Target, GGDEF domain-containing protein from Pseudomonas sp. KB-10: MPPIRAPLSIAMLDLDHFKQINDSHGHLVGDAVLRHCADHLQQRLRRNDSIGRYGGEEFLLILPGTDASGALELVDQLRQSLTQHPAQIDDKHIALSFSAGVYGSTSSVAEDITAMLLKADTALYRAKHAGRNTQVLATAD
Starting binder, a nanobody, numbered sequentially along the chain: QVQLQESGGGLVQAGGSLRLSCAASGSSIGDYLAGWYRQAPGKQREFVAISFGKSIIYAGSVKGRFTISRDNAKNTVYLQMNSLEPEDTAVYYCNVHMSGRQYWGQGTQVTVSA

A model of the two together, with the target as the first chain:
């Protein structure tokens, strides 16, 4: 039987207003905020899903077996969950949100991950310019 | 700034093994996305393997034969290549994504003879 084509989706996440968090609270609090976000999101991912740091305030999700609409729904649930769980660092409560670009592929085999990353990054840019605290699905082209 | 230097390439017979190393300098690459790509003559550069956080993804053509790993103490990423085939002949490049930028090494040649 030939290999089954499984969908693969990714999402590029960027914490909204992270520079302002650093400016207001300092680098040590900013680092703790990043750890809070990573832990919060990882606890809510499925067994085969993965999250990792992509940049200073950016995270990458890899969602095997998940198509574009499923990835959007998951990212929306994660986004709403983060807004409901401020980071608690010492006596500070820091409200958080992220913007996200989502790309869904119809096949995971031989997919060019670099091209997927570029498309997700472009969609992330659009999410930020749509007012932040939202997700945008990348176009297939 | 990060600088990447690949090593460990060479000539090997089909069925053999090689271990590629990518030494990073300038900054710690930590758990940032790192990977291996390859380019055969006349072909586009293609994905081989990536590692970030606890996740590892392989291209279908190398899954089960190649293993990506890291040693954070040495700031180095590895690609263990087993059961090599002539089709694996290419220049292999290390890539790291950090702070919104991609960093590439200059590549190391792997040649697999029949």
């Amino acid at each position: 039987m030939p290999p089954i084509r499984a969908p693969l989706s990714i999402a590029m996440l960027d914490l909204d207003h992270f520079k302002q968090i650093n400016d207001s609270h300092g680098h040590l609090v900013g680092d703790a905020v990043l750890r809070h976000c990573a832990d919060h999101l990882q606890q809510r991912l499925r067994r085969n899903d993965s999250i990792g740091r992509y940049g200073g305030e950016e995270f990458l999700l890899i969602l095997p077996g998940t198509d574009a609409s499923g990835a959007l729904e998951l990212v929306d649930q994660l986004r709403q969950s983060l807004t409901q769980h401020p980071a608690q660092i010492d006596d500070k409560h820091i409200a958080l949100s992220f913007s996200a670009g989502v790309y869904g592929s119809t096949s995971s085999v031989a997919e060019d991950i670099t091209a997927m990353l570029l498309k997700a990054d472009t969609a992330l840019y659009r999410a930020k310019h749509a007012g932040r605290n939202t997700q945008v699905l990348a176009t297939a082209d | 700034q990060v600088q990447l230097q690949e090593s460990g390439g060479g000539l090997v017979q089909a069925g053999g093994s090689l271990r590629l190393s990518c030494a990073a300098s300038g900054s710690s690459i930590g758990d940032y996305l790192a990977g291996w790509y390859r380019q055969a003559p006349g072909k586009q550069r293609e994905f081989v393997a990536i590692s970030f956080g606890k996740s590892i993804i392989y291209a279908g053509s190398v899954k089960g034969r190649f293993t990506i790993s890291r040693d954070n103490a040495k700031n180095t990423v590895y690609l263990q290549m087993n059961s090599l085939e002539p089709e694996d002949t290419a220049v292999y490049y290390c890539n790291v994504h950090m702070s919104g930028r991609q960093y590439w090494g200059q590549g190391t040649q792997v040649t697999v003879s029949a």

Every structure and every binding effect described here is computed, not measured in a laboratory.

## Step 1: S55T

What does one extra methyl group do in the nanobody's second binding loop, CDR2? Ser55 sits there and hydrogen-bonds to the target's Ser50. S55T keeps the hydroxyl and adds a little bulk.

The change is predicted to strengthen binding, so Thr55 joins the incumbent. The hydrogen bond to Ser50 remains, while the whole pose shifts and the binder's Ile57 moves from the target's Ile62 to its Leu8. Thr probably suits the spot because it stays polar while offering slightly more surface, though the shift makes the cause hard to pin down.

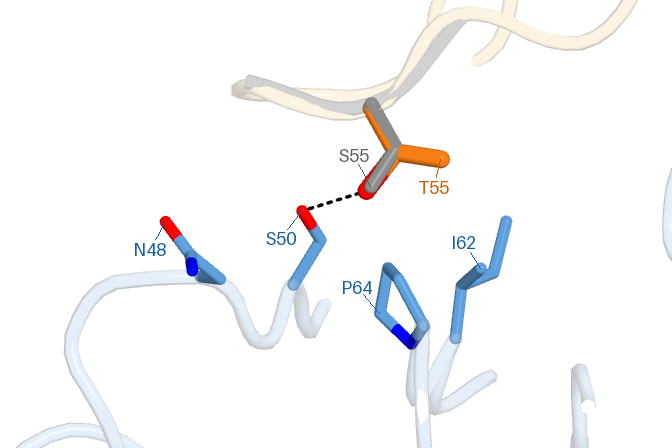
S55T, with the old side chain in gray, the new one in orange and the target's Asn48, Ser50, Ile62 and Pro64 in blue; the old binder is laid onto the new pose. These views use one predicted model apiece and draw its polar contacts as dashes; only those that persist from model to model count as bonds in the text.

## Step 2: Y58I

Does a large aromatic matter at the far end of CDR2? Tyr58 only grazes the target's Val109. Y58I swaps it for a smaller, purely greasy side chain.

This is predicted to leave binding about the same, and the incumbent stays. Ile58 has no lasting contact with the target. With so little touching before or after, a neutral result is unsurprising.

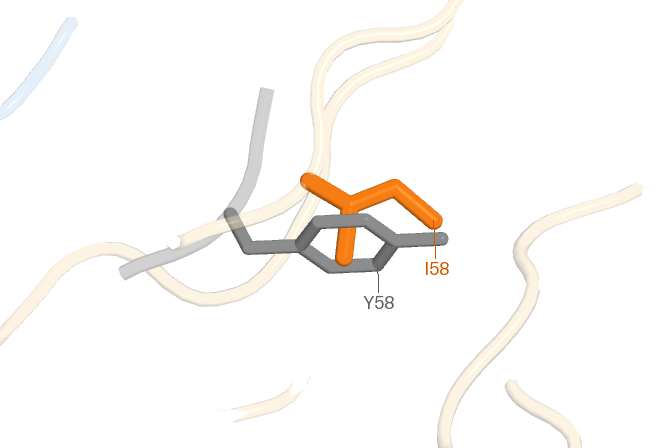
Y58I, with no target residue close enough to be drawn.

## Step 3: F52V

How much side chain does the middle of CDR2 need? Phe52 lies against a mostly greasy patch of the target: Ser50, Ile51, Gly52, Leu60 and Ile62. F52V keeps the greasy character but gives up the ring and much of the length.

The change is predicted to weaken binding severely, and Phe52 stays. The model no longer settles on a placement it trusts, so there are no new contacts to read. A likely reason is that Val is too short to cover this patch well.

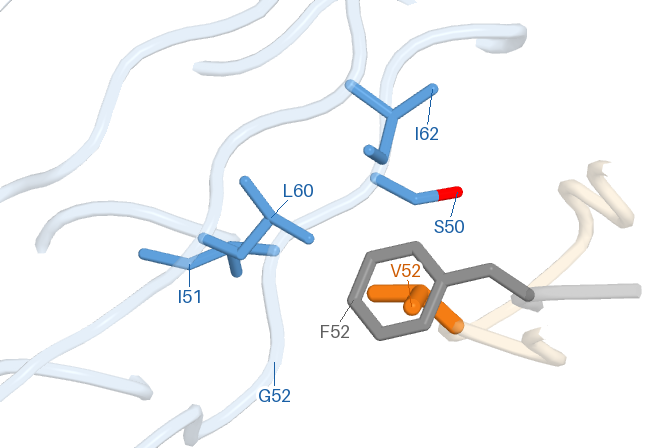
F52V, beside the target's Ser50, Ile51, Gly52, Leu60 and Ile62.

## Step 4: K54R/G100R

Can the binder use more positive charge? Lys54, in CDR2, lightly touches the target's Arg47, Asp49 and Ser50. Gly100, in the third loop, CDR3, brushes Tyr54 and Gly55. K54R keeps the charge and changes its shape; G100R puts a long, charged side chain where there was none.

Together they are predicted to strengthen binding, and both are carried forward. Arg100 forms salt bridges with the target's Glu58 and Asp121, and Arg54 makes light contacts over a slightly wider area. The binder's Tyr32 now rests on the target's Tyr54, and Ser99 gains a backbone-to-backbone hydrogen bond with that same residue. Opposite charges meeting at Arg100 may well help, but this pair cannot divide the credit.

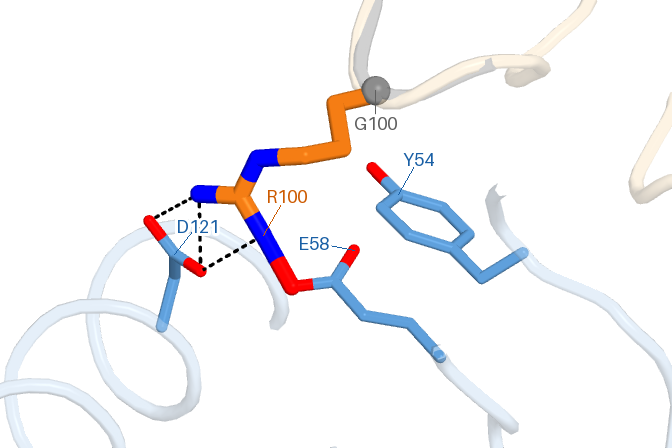
G100R, beside the target's Tyr54, Glu58 and Asp121, with the old binder laid onto the new pose.

## Step 5: S99N

Does the side chain at position 99 matter, or only the backbone? Ser99, in CDR3, holds the target's Tyr54 through a backbone-to-backbone hydrogen bond. S99N brings in a larger polar side chain.

The prediction is essentially unchanged binding, so Ser99 remains in the incumbent. Asn99 makes the same backbone bond, and the binder's His97 picks up contact with the target's Thr114. Since the main interaction does not depend on the side chain, one polar residue probably replaces another at little cost.

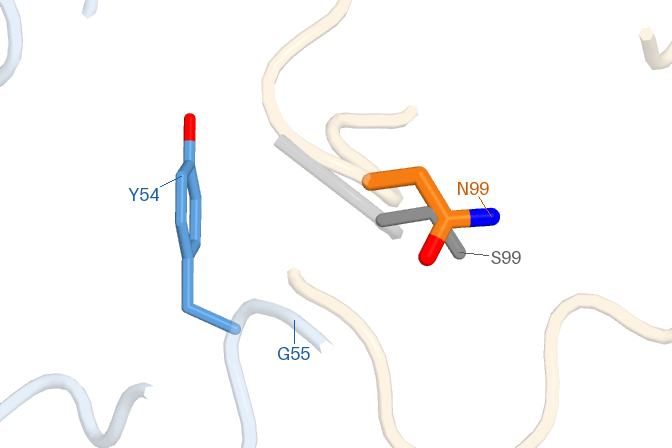
S99N, beside the target's Tyr54 and Gly55.

## Step 6: I50F/F52W

Would larger aromatics fill the greasy patch better? Ile50, at the start of CDR2, rests on the target's Ile113, while Phe52 covers Ser50, Ile51, Gly52, Leu60 and Ile62. I50F and F52W enlarge both side chains.

The pair is predicted to weaken binding, and neither change is kept. Phe50 reaches Ile62 as well as Ile113, Trp52 covers the same residues as Phe52, and the binder's Tyr37 and His97 gain hydrogen bonds to the target's Asp112 and Thr114. Yet Tyr32 loses its contact with the target's Tyr54, and so does the backbone of Ser99. The added bulk may push the other loops out of place, though the two changes can't be told apart.

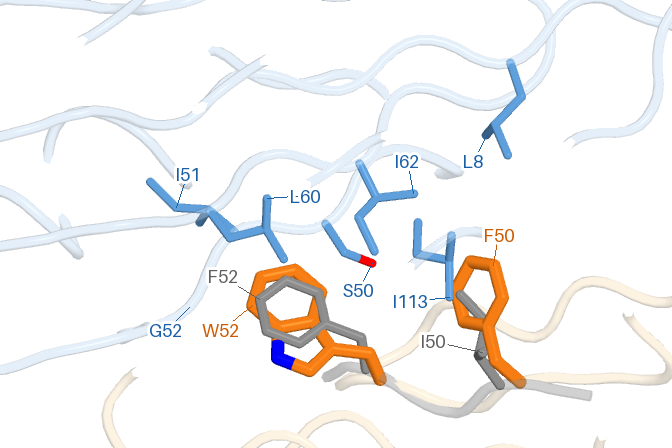
I50F/F52W, beside the target's Leu8, Ser50, Ile51, Gly52, Leu60, Ile62 and Ile113.

## Step 7: F52L

What if position 52 stays greasy but loses its ring? Phe52 still covers the target's Ser50, Ile51, Gly52, Leu60 and Ile62. F52L substitutes a smaller, flexible side chain that is longer than Val.

It is predicted to strengthen binding, and Leu52 enters the incumbent. Leu52 still covers Ile51, Gly52, Leu60 and Ile62, and its backbone hydrogen-bonds to Ser50. Elsewhere in the binder, Asp31 gains contact with the target's Arg53, including a backbone-to-backbone hydrogen bond, and Leu33 reaches Leu60; His97 loses its hydrogen bond to Tyr54. Leu may be a good compromise in size, long enough to cover the patch without the bulk of an aromatic.

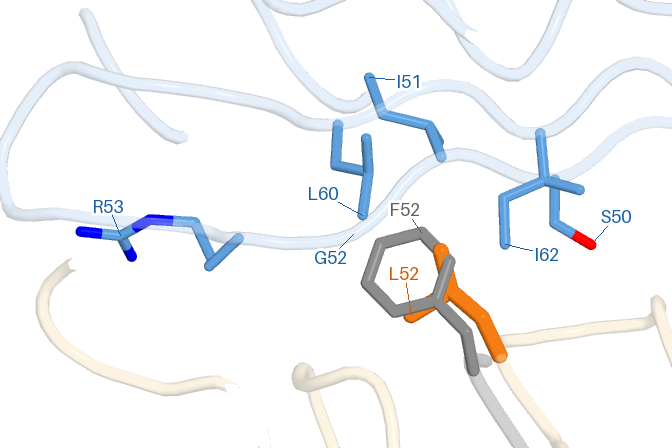
F52L, beside the target's Ser50, Ile51, Gly52, Arg53, Leu60 and Ile62.

## Step 8: T55I

Is Thr55 valued for its hydroxyl or its greasy side? Its side chain now hydrogen-bonds to the backbone of the target's Asn48 and to Ser50, its backbone also bonds to Ser50, and it lies against Ile62 and Pro64. T55I removes the hydroxyl and adds greasy bulk.

Binding is predicted to weaken severely, and Thr55 stays. The model finds no placement it can stand behind, so the new contacts are unknown. Ile's side chain cannot form hydrogen bonds, which probably costs it dearly at a spot where Thr forms several.

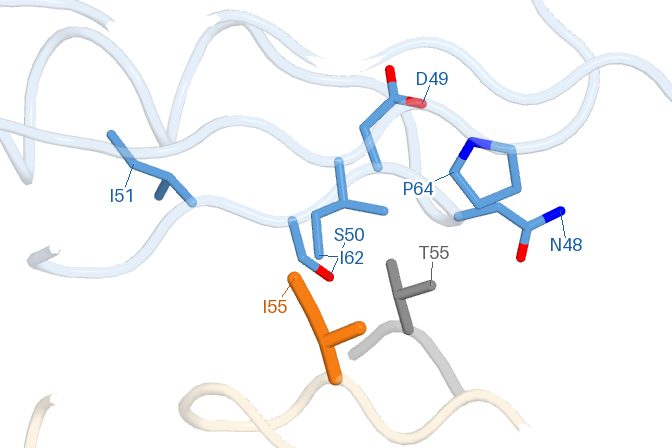
T55I, beside the target's Asn48, Asp49, Ser50, Ile51, Ile62 and Pro64.

## Step 9: R54K/T55S

What happens if two neighbors in CDR2 return to their starting residues? Arg54 hydrogen-bonds to the backbone of the target's Arg46 and Asp49, lies along Arg47, and bonds to Ser50 through its own backbone. Thr55 holds Asn48, Ser50, Ile62 and Pro64. R54K/T55S trims both.

The double change is predicted to weaken binding, and the incumbent stands. Lys54 keeps only the backbone bond to Ser50. Ser55 keeps its bonds to Ser50 and its contact with Ile62, but loses Asn48 and Pro64. Fewer contacts fit a weaker prediction, though the pair doesn't show which change matters more.

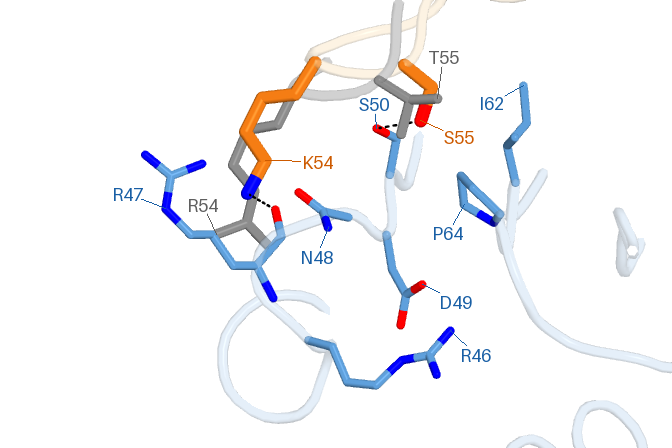
R54K/T55S, beside the target's Arg46, Arg47, Asn48, Asp49, Ser50, Ile62 and Pro64.

## Step 10: I56E/S99N

Can a residue that touches nothing still matter? Ile56, in CDR2, has no lasting contact with the target, and Ser99 makes its backbone bond to Tyr54. I56E turns a greasy side chain into a negatively charged one, and S99N returns in a changed background.

Together they are predicted to strengthen binding, and both are carried forward. Glu56 still has no lasting contact, and Asn99 repeats the backbone bond to Tyr54. S99N alone made no difference in step 5, which points toward Glu56 or the combination, but the contacts do not explain the gain.

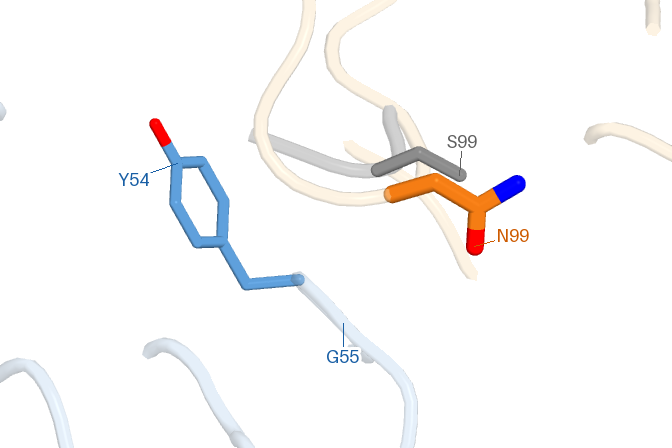
S99N from this pair, beside the target's Tyr54 and Gly55.

## Step 11: Y32A/I57V

How much do two greasy contacts at the edges contribute? Tyr32, in the first loop, CDR1, lies on the target's Arg53 and Tyr54; Ile57, in CDR2, sits on Leu8. Y32A removes the ring, and I57V shortens the other side chain slightly.

The pair is predicted to weaken binding severely, and neither is kept. Ala32 merely grazes Arg53, and Val57 lightly meets Ile62 instead of Leu8. The binder's Asp31 also loses its backbone bond to Arg53, and Arg54 lets go of Arg47. Losing the large aromatic surface of Tyr32 is a plausible cause, but I57V may share the blame.

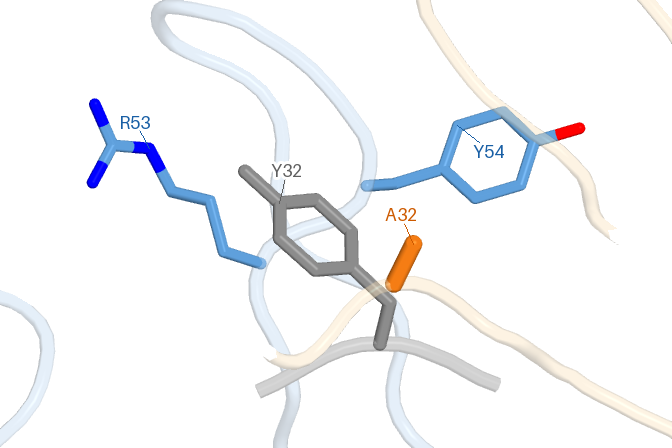
Y32A from this pair, beside the target's Arg53 and Tyr54.

## Step 12: R101K

Does it matter which positive side chain sits at position 101? Arg101, in CDR3, has no lasting contact with the target. R101K keeps its charge.

Binding is predicted to stay about the same, and Arg101 remains. Lys101 makes no lasting contact either. A swap that preserves charge, away from the target, gives little reason to expect a difference.

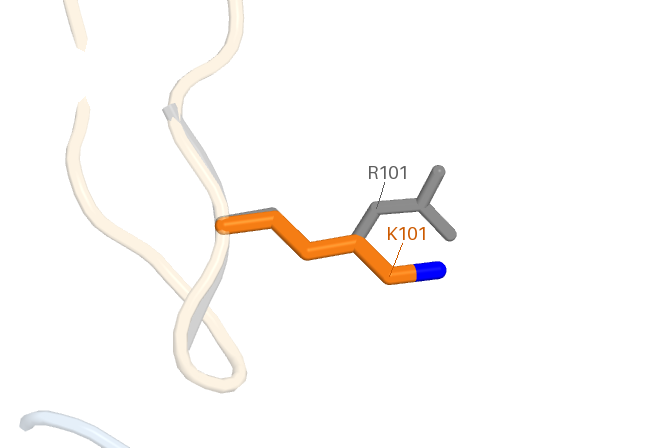
R101K, with no target residue close enough to be drawn.

## Step 13: R54K

What does Arg54 contribute by itself? Its side chain hydrogen-bonds to the backbone of the target's Arg46, Arg47 and Asp49 and lies along Arg47, while its backbone bonds to Ser50. R54K now changes this position alone.

The prediction barely moves, and the incumbent keeps Arg54. Lys54 holds on to the backbone of Arg47 and the bond to Ser50, but loses the rest. Keeping the positive charge and part of the bonding may be enough here.

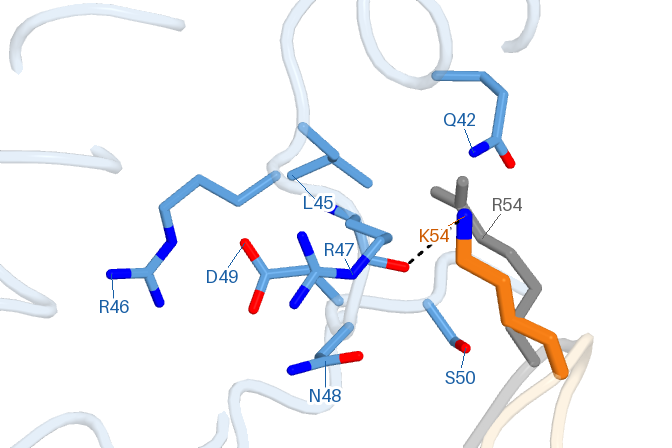
R54K, beside the target's Gln42, Leu45, Arg46, Arg47, Asn48, Asp49 and Ser50.

## Step 14: R100G

And what of Arg100 alone? It forms salt bridges with the target's Glu58 and Asp121, lies against Tyr54 and Glu58, and shares a backbone-to-backbone hydrogen bond with Tyr54. R100G strips away the side chain.

This is predicted to weaken binding severely, so Arg100 stays. Gly100 just skims Tyr54. The loss of a positive charge facing two acidic residues is the likeliest reason.

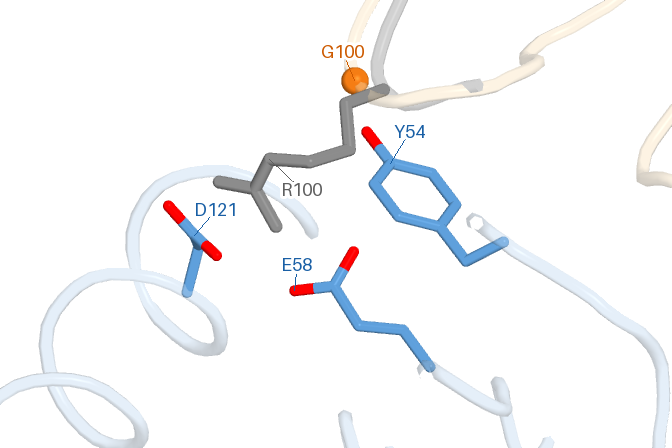
R100G, beside the target's Tyr54, Glu58 and Asp121.

## Step 15: Q102Y

Could an aromatic near the end of CDR3 gain extra grip? Gln102 only skims the target's Thr114. Q102Y offers a larger ring.

The change is predicted to weaken binding severely, and Gln102 stays. Tyr102 does settle on Thr114 and Leu117, so the local contacts grow while the prediction falls. The contacts do not explain this; the extra bulk may disturb something they don't show.

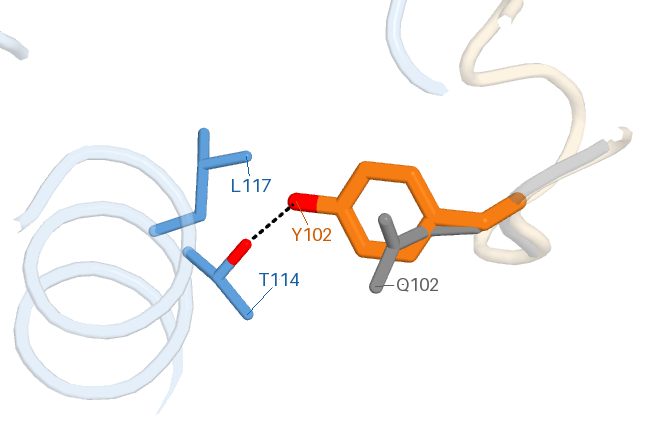
Q102Y, beside the target's Thr114 and Leu117.

## The final design

The overall best is the design reached in step 10, carrying F52L/K54R/S55T/I56E/S99N/G100R. Its binding is predicted to be far stronger than the starting design's, with moderate confidence in the modelled interface.

Final binder: QVQLQESGGGLVQAGGSLRLSCAASGSSIGDYLAGWYRQAPGKQREFVAISLGRTEIYAGSVKGRFTISRDNAKNTVYLQMNSLEPEDTAVYYCNVHMNRRQYWGQGTQVTVSA

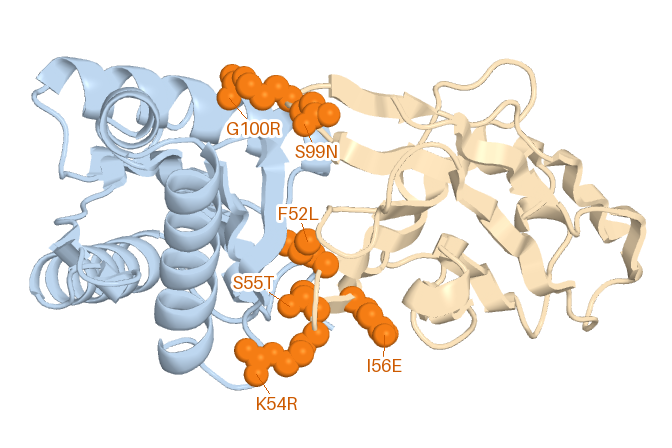
The whole final complex, with the target in pale blue, the binder in pale orange and the side chains that differ from the start as orange spheres.

## What this target wants from a binder

The predictions favor a CDR2 that pairs a greasy contact with a polar one. Position 52 faces the target's Ile51, Gly52, Leu60 and Ile62 and does best with Leu; Phe is acceptable, Val is far too little, and Trp did poorly alongside I50F. Position 55 wants a small side chain with a hydroxyl, Thr ahead of Ser, to bond with Ser50. Ile there should be avoided.

In CDR3, position 100 wants a positive charge facing Glu58 and Asp121, and Arg provides it. Position 99 works through its backbone, so Ser and Asn both serve. Position 102 is better left as Gln than filled with Tyr.

Position 54 accepts either Arg or Lys. In CDR1, Tyr32 appears valuable against Arg53 and Tyr54, but it was only tested together with I57V. Glu56 seems helpful, though it arrived with S99N and touches nothing lasting. Positions 58 and 101 tolerated the single swaps tried.

The broader lesson is to match size and charge to each spot, and not to assume that more bulk or more contact means stronger predicted binding.